Substitutions in a nanobody against a putative polyhydroxyalkanoic acid system protein

The target was a putative polyhydroxyalkanoic acid system protein from Atopomonas, possibly a single domain of it. Its site combined helices, strands and loops.

Target sequence: MAIRIERDHALGLDEARNRAEQLAAKLAQKFDVRYRWEGNTLQFKRSGVDGKIDVAEHRIALFMSLGLMLAPLAGTIRGEIEKTLDQWLEE

Starting nanobody (VHH): EVQLVESGGGLVQAGGSLRLFCAASGFTISEYVTAWLRQAPGKRREWVALILINGNTFYADSVKDRFTISRDNAKNTVSLQMNSLKPEDTAIYFCARPKNLDDYLWGQGTQVTVSS

Computed backbone of the complex, before any changes:
Amino acid sequence: MAIRIERDHALGLDEARNRAEQLAAKLAQKFDVRYRWEGNTLQFKRSGVDGKIDVAEHRIALFMSLGLMLAPLAGTIRGEIEKTLDQWLEE
Amino acid sequence: EVQLVESGGGLVQAGGSLRLFCAASGFTISEYVTAWLRQAPGKRREWVALILINGNTFYADSVKDRFTISRDNAKNTVSLQMNSLKPEDTAIYFCARPKNLDDYLWGQGTQVTVSS
């Protein structure tokens, strides 16, 4: 099960990185995933989750692959990500 | 040997309650995500409830607010409290944990039958 979401933004790199980390922290708390930065990419590193958020000056791209145990949560996870990203674009 | 064993199933009237147990042997249950799934006659196995390593829980819409998954680290078990049971809850109930990214370790299942 894979989640792939891309959005353009006008936040600039520093603010986009702050927002991306806020999203990653929400996902970590709700779904028990871990993350770390590698350059401008947040990497998700846990059994049952393999994913990343690539942050650029004008674009953000998220990919997440869910294992069988977390696959039932894919809709919930996608919804949380899309809601958060849509709020950024409205601001 | 690494295994999961379900227990607590049986026959119960609609509106009644049952508590299922999933006992882990050969590993520590709290180090894994644990799920309850069920399979009714003629249907595909469906997930029911999930408890994460951090203790957060998730439920299928059909059982939300009626079923509660919990973990007892001292007894090395996961349980499923089932309240307000309906005939459509009749199924074999399984507990499972991950074995690797795309595979499960399963118990043998316990039968729950809800009569009207």

Residues are numbered sequentially along each chain, without an antibody numbering scheme. Every structure and outcome described here was predicted by computation, and none was measured.

At the start, binder W47, L50, L52 and F58 covered a hydrophobic patch formed by target F31, P72 and L73, while binder I53, N54 and N56 hydrogen-bonded along target Q29, K30 and D32. Binder V33 in CDR1, together with P98, L101 and Y104 in CDR3, met the target loops carrying G48, G67, L68 and M69. This design was the first template, meaning the best design so far, on which each step was built and against which it was judged.

The first step, L50F+F58T, ranked worse. Both CDR2 residues had rested on target L73, with F58 also reaching target F31. The variant could not be placed reliably, so crowding at 50 and lost aromatic contact at 58 are only possible explanations.

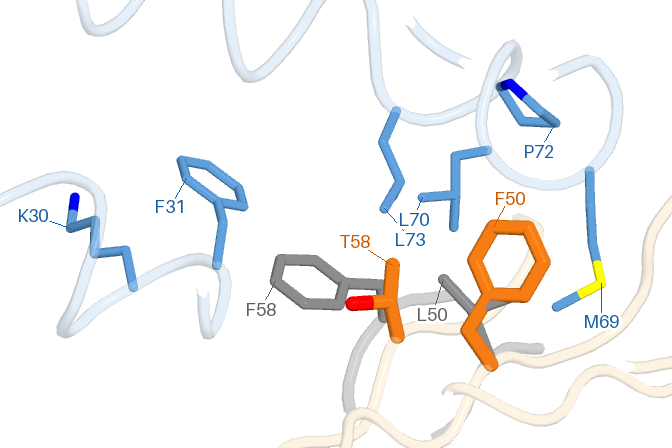
L50F+F58T near target F31, P72 and L73, with old side chains gray, new ones orange and target residues blue. In every panel, a dashed line is a polar contact in that particular model; the discussion ignores those that don't recur across predictions.

L50M+P98E also ranked lower. Binder L50 had lain against target L73 and binder P98 against target M69. No dependable arrangement emerged to show what their replacements did.

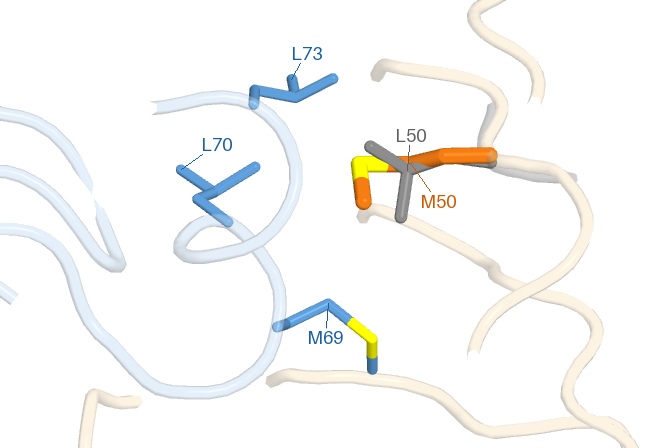
L50M beside target M69, L70 and L73.

P98E+L101F+Y104R brought a predicted gain and became the template. Binder E98 kept the contact with target M69 and added a hydrogen bond to its backbone. Where L101 had covered target G48 and G67, F101 also spread over V49, D50, S65 and L66, suggesting that a flat ring suits this glycine-rich surface. Positions 101 and 104 lost their hydrogen bonds to target L68, while binder K99 gained a backbone bond to target G48. No single substitution can take the credit.

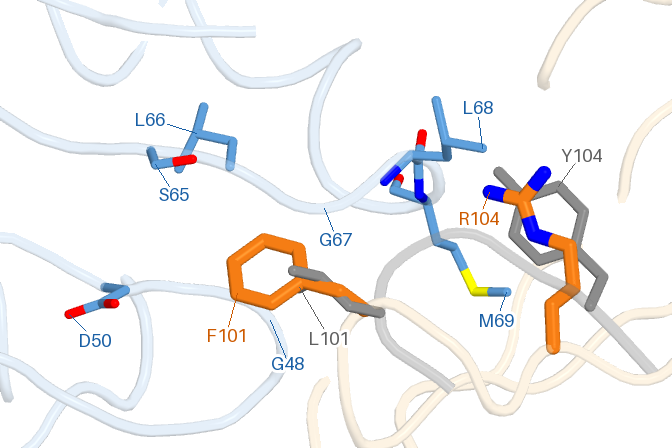
L101F+Y104R with target G48, D50 and S65 through M69.

Next, V33I+D103E ranked higher and was kept. V33 had only grazed the target, whereas the larger isoleucine settled against target R46, M69 and L70, plausibly filling spare room. E103 came just within reach of target L68. Nearby, binder E98 switched its hydrogen bond from target M69 to S47, K99 lost its bond, and F101 gave up target D50 but formed the backbone bond to L68.

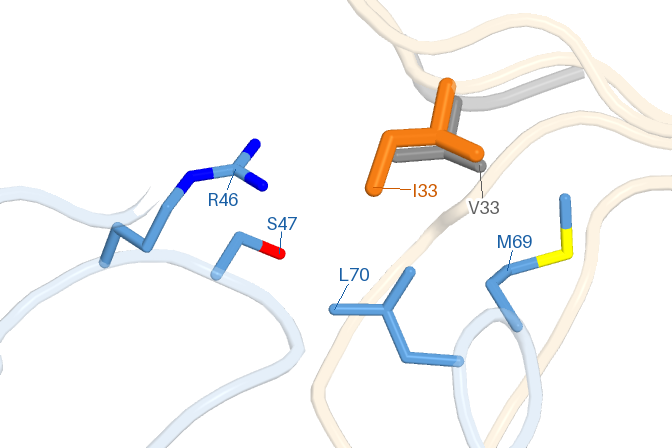
V33I among target R46, S47, M69 and L70.

A large predicted loss followed L52T+F101S+R104A. T52 no longer sat snugly on target F31 and D32, and A104 only brushed target L68 and M69. S101 retained the backbone bond to target L68 but none of the ring's packing. Shrinking all three side chains probably left too little surface buried.

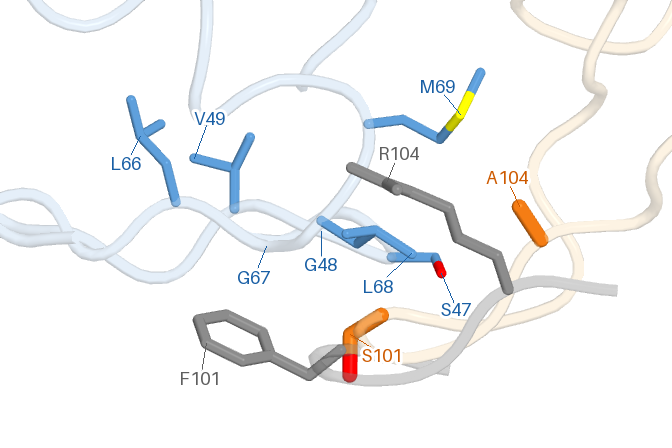
F101S+R104A beside target G48, V49, G67, L68 and M69.

R97M+F101Y ranked worse. Position 97 stayed marginal to target M69, but Y101 held only target G48 and G67 and lacked the backbone bond to L68. Binder E98 also lost its bond to target S47. New contacts from binder A35 and A96 to target M69 apparently did not compensate.

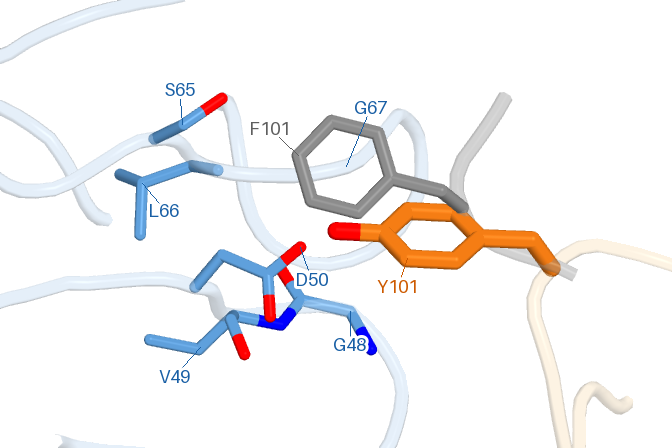
F101Y with target G48, V49, S65 and G67.

With A35Q+L50W+F101L, the design ranked far lower. It had no trustworthy placement. Larger residues beside target M69 and L73 may have crowded the interface, while leucine at 101 removed the broad ring.

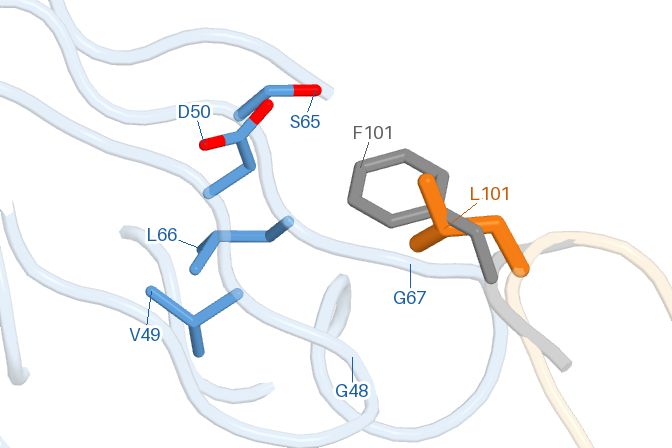
F101L with target G48 through D50 and S65 through G67.

N54I+F58V+R97Y ranked far worse. N54 had hydrogen-bonded to the backbone of target Q29, which an isoleucine side chain cannot do, and valine offers less surface than F58 had laid over target F31 and L73. R97 had hardly met the target. The variant's own contacts remained uncertain.

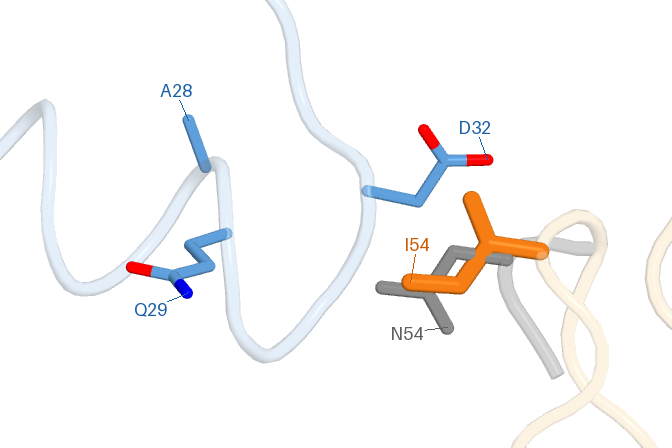
N54I near target A28, Q29 and D32.

F58A+F101N+R104Q produced another large predicted loss. It removed aromatic rings from both the hydrophobic patch and the surface around target G48, along with the arginine lying on target L68 and M69. That may explain why no convincing complex was found.

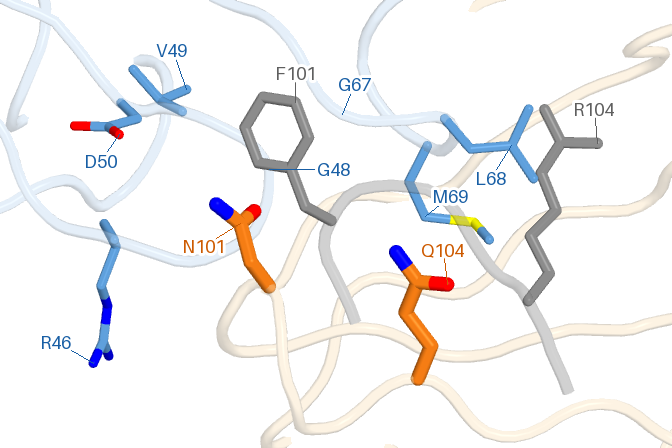
F101N+R104Q near target G48, G67, L68 and M69.

F101Y+R104Y ranked lower. Y101 gained hydrogen bonds to target S65 but lost packing against V49 and S65, and Y104 added a bond to the backbone of target L68. Extra hydrogen bonds need not help, perhaps because polar groups must shed water to form them.

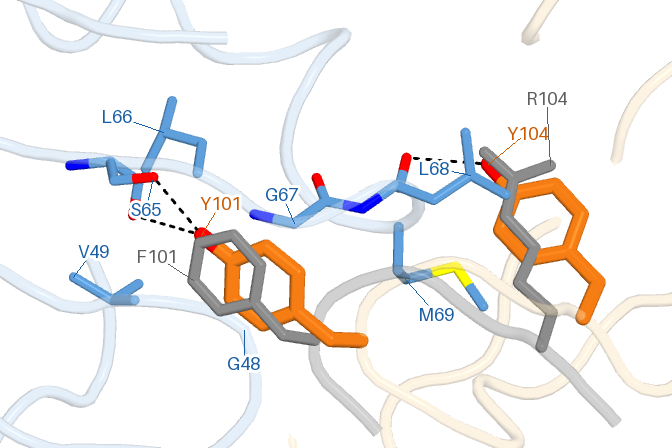
F101Y+R104Y with target V49, S65, L68 and M69.

The single substitution N100G ranked better and entered the template. N100 had made no lasting contact, glycine only skimmed target S47, and binder E98 lost its hydrogen bond to that serine. The contacts do not explain the gain, though glycine may have eased a turn in CDR3.

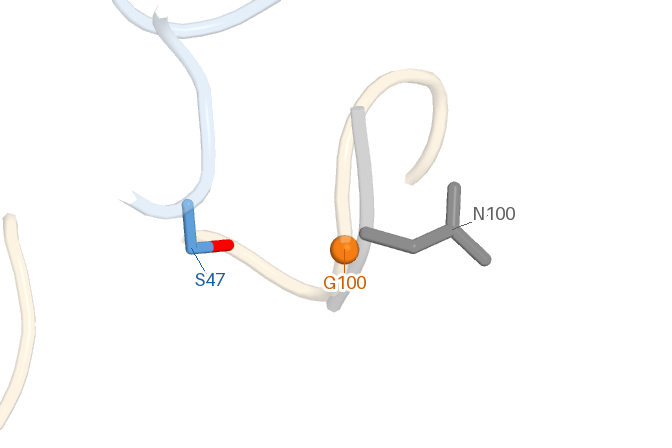
N100G beside target S47.

I33V+L52P+D102T ranked far below this template. The complex was too uncertain to read. Valine shortened the side chain facing target R46, M69 and L70, and proline may have distorted CDR2 where L52 had met target F31 and D32. D102 had been peripheral.

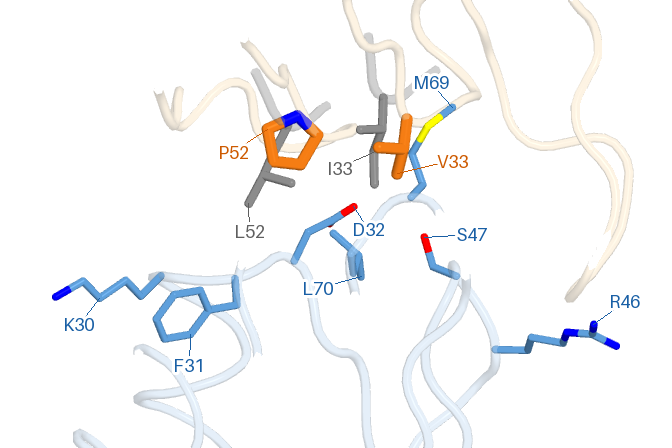
I33V+L52P among target F31, D32, R46, M69 and L70.

For I33L+L52I+E98Y, the predicted loss was again large. In the template, binder E98 formed a salt bridge with target R46, which neutral tyrosine cannot replace. The other substitutions altered the branching of two closely fitted side chains. Without a reliable model, none could be singled out.

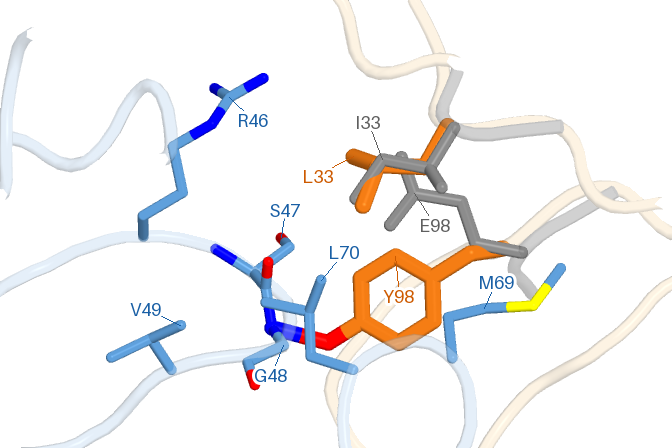
E98Y+I33L near target R46, S47, M69 and L70.

E103N+R104Y ranked worse. Position 103 remained at the fringe of target L68, while Y104 kept the contacts with target L68 and M69 and added a hydrogen bond to the L68 backbone. These contacts leave the loss unexplained.

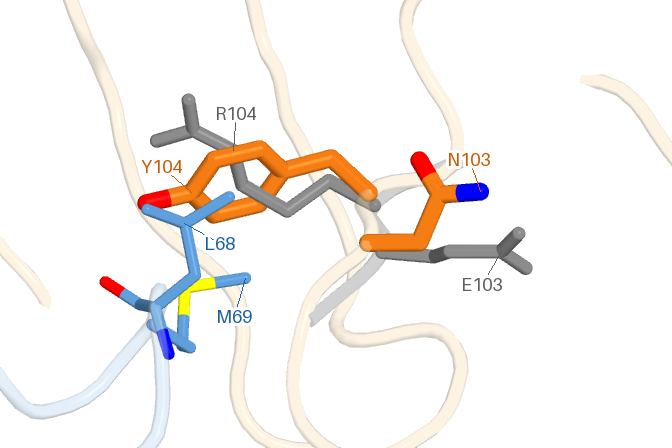
R104Y+E103N beside target L68 and M69.

L52V+N54G+G100S ranked much lower. V52 fell short of target F31, and G54 lost the hydrogen bonds to target Q29 and D32. S100, like glycine, scarcely reached target S47. Binder E98 gained bonds to target S47 and G48, seemingly too little to offset the loosened CDR2.

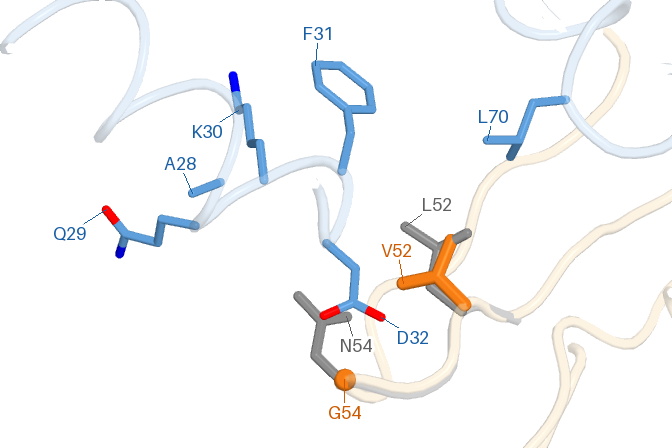
L52V+N54G with target Q29, F31 and D32.

I33K+L50Q+N54D gave a large predicted loss. Its placement was doubtful, but the chemistry suggests reasons: lysine faced the positive target R46, aspartate faced the negative target D32, and polar glutamine replaced the leucine on target L73.

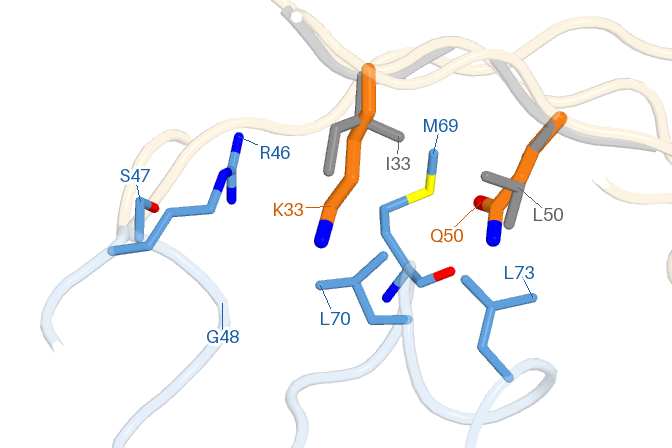
I33K+L50Q, laid onto the earlier design's pose, near target R46, M69, L70 and L73.

S30G+I53P+D102Y ranked higher and was carried forward. In the template, I53 only brushed target D32 and R46, whereas P53 nestled against D32 and may have stiffened CDR2. Position 30 still made no stable contact, and position 102 stayed at the edge of target L68. Binder A35 also closed in on target M69. The three contributions were not separated.

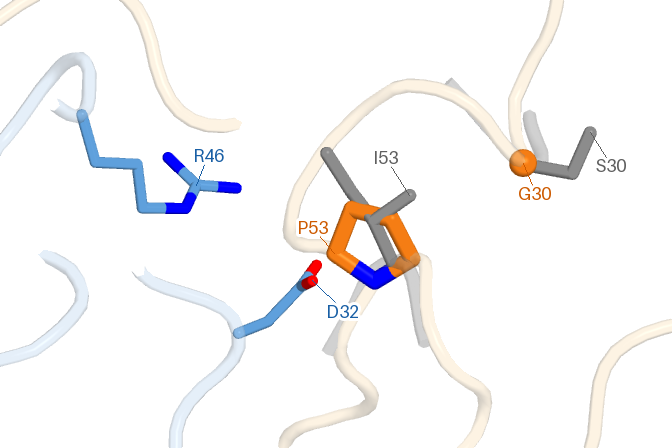
I53P+S30G with target D32 and R46.

I33S+A96M+E98F ranked far worse. It removed the isoleucine against target R46, M69 and L70 and the charge paired with R46, while adding bulk near M69. Any of these might account for the lack of a credible complex.

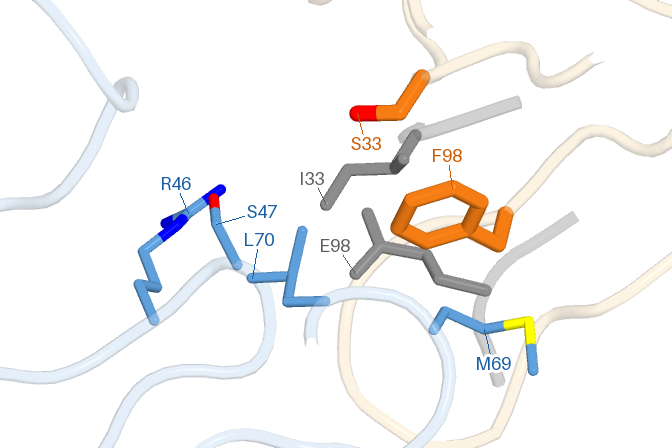
E98F+I33S among target R46, S47, M69 and L70.

T34S+L52Y+Y102A led to a large predicted loss. Positions 34 and 102 remained marginal. Y52 kept target F31 and D32 and reached L73 as well, but binder P53 and N54 both lost their packing against target D32. The larger ring may have displaced its neighbours.

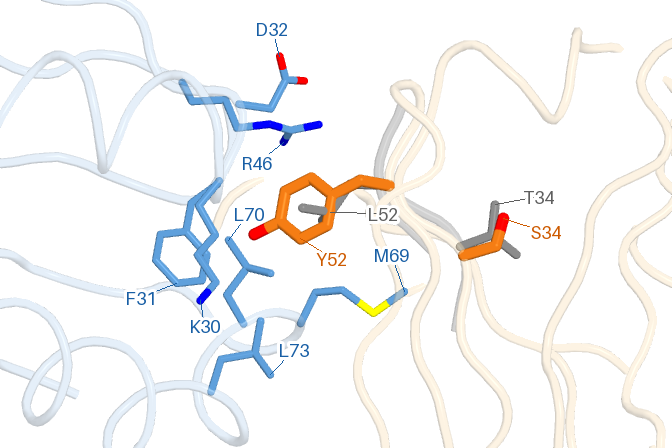
L52Y+T34S near target F31, D32, M69 and L73.

The best design was therefore the template carrying S30G+V33I+I53P+P98E+N100G+L101F+D102Y+D103E+Y104R. It ranked far better than the start, and its interface was predicted with confidence.

Final sequence: EVQLVESGGGLVQAGGSLRLFCAASGFTIGEYITAWLRQAPGKRREWVALILPNGNTFYADSVKDRFTISRDNAKNTVSLQMNSLKPEDTAIYFCAREKGFYERLWGQGTQVTVSS

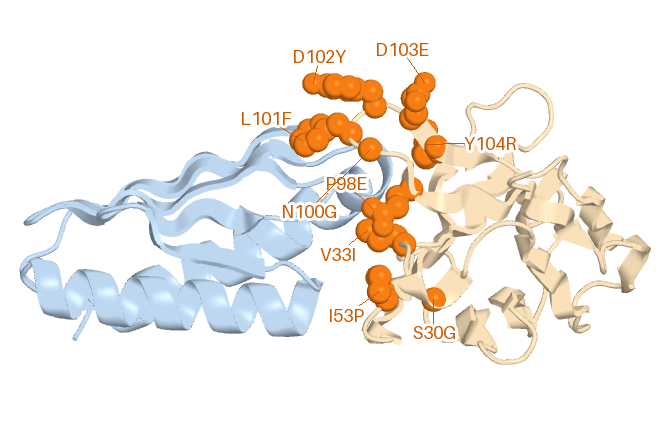
The final complex, with the target pale blue, the binder pale orange and side chains that differ from the start as orange spheres.

For this target, the predictions favored keeping binder W47, L50, L52 and F58 as a hydrophobic cover over target F31, P72 and L73. Beside it, the amides of binder N54 and N56 bonded to the target backbone at Q29 and K30, and binder P53 rested on target D32. Across the target loops, the favored binder had isoleucine at 33 against M69 and L70, glutamate at 98 opposite R46, phenylalanine at 101 over G48 and G67, and arginine at 104 along L68 and M69. Glycine at 100 was the only substitution shown to help on its own.

The predictions disfavored every combination that altered binder L50, L52, N54 or F58, or replaced I33, E98, F101 or R104 once they were in place. Although those substitutions came in groups, they argue against shrinking or overfilling the hydrophobic contacts, placing like charges near target R46 or D32, and trading close packing for extra hydrogen bonds.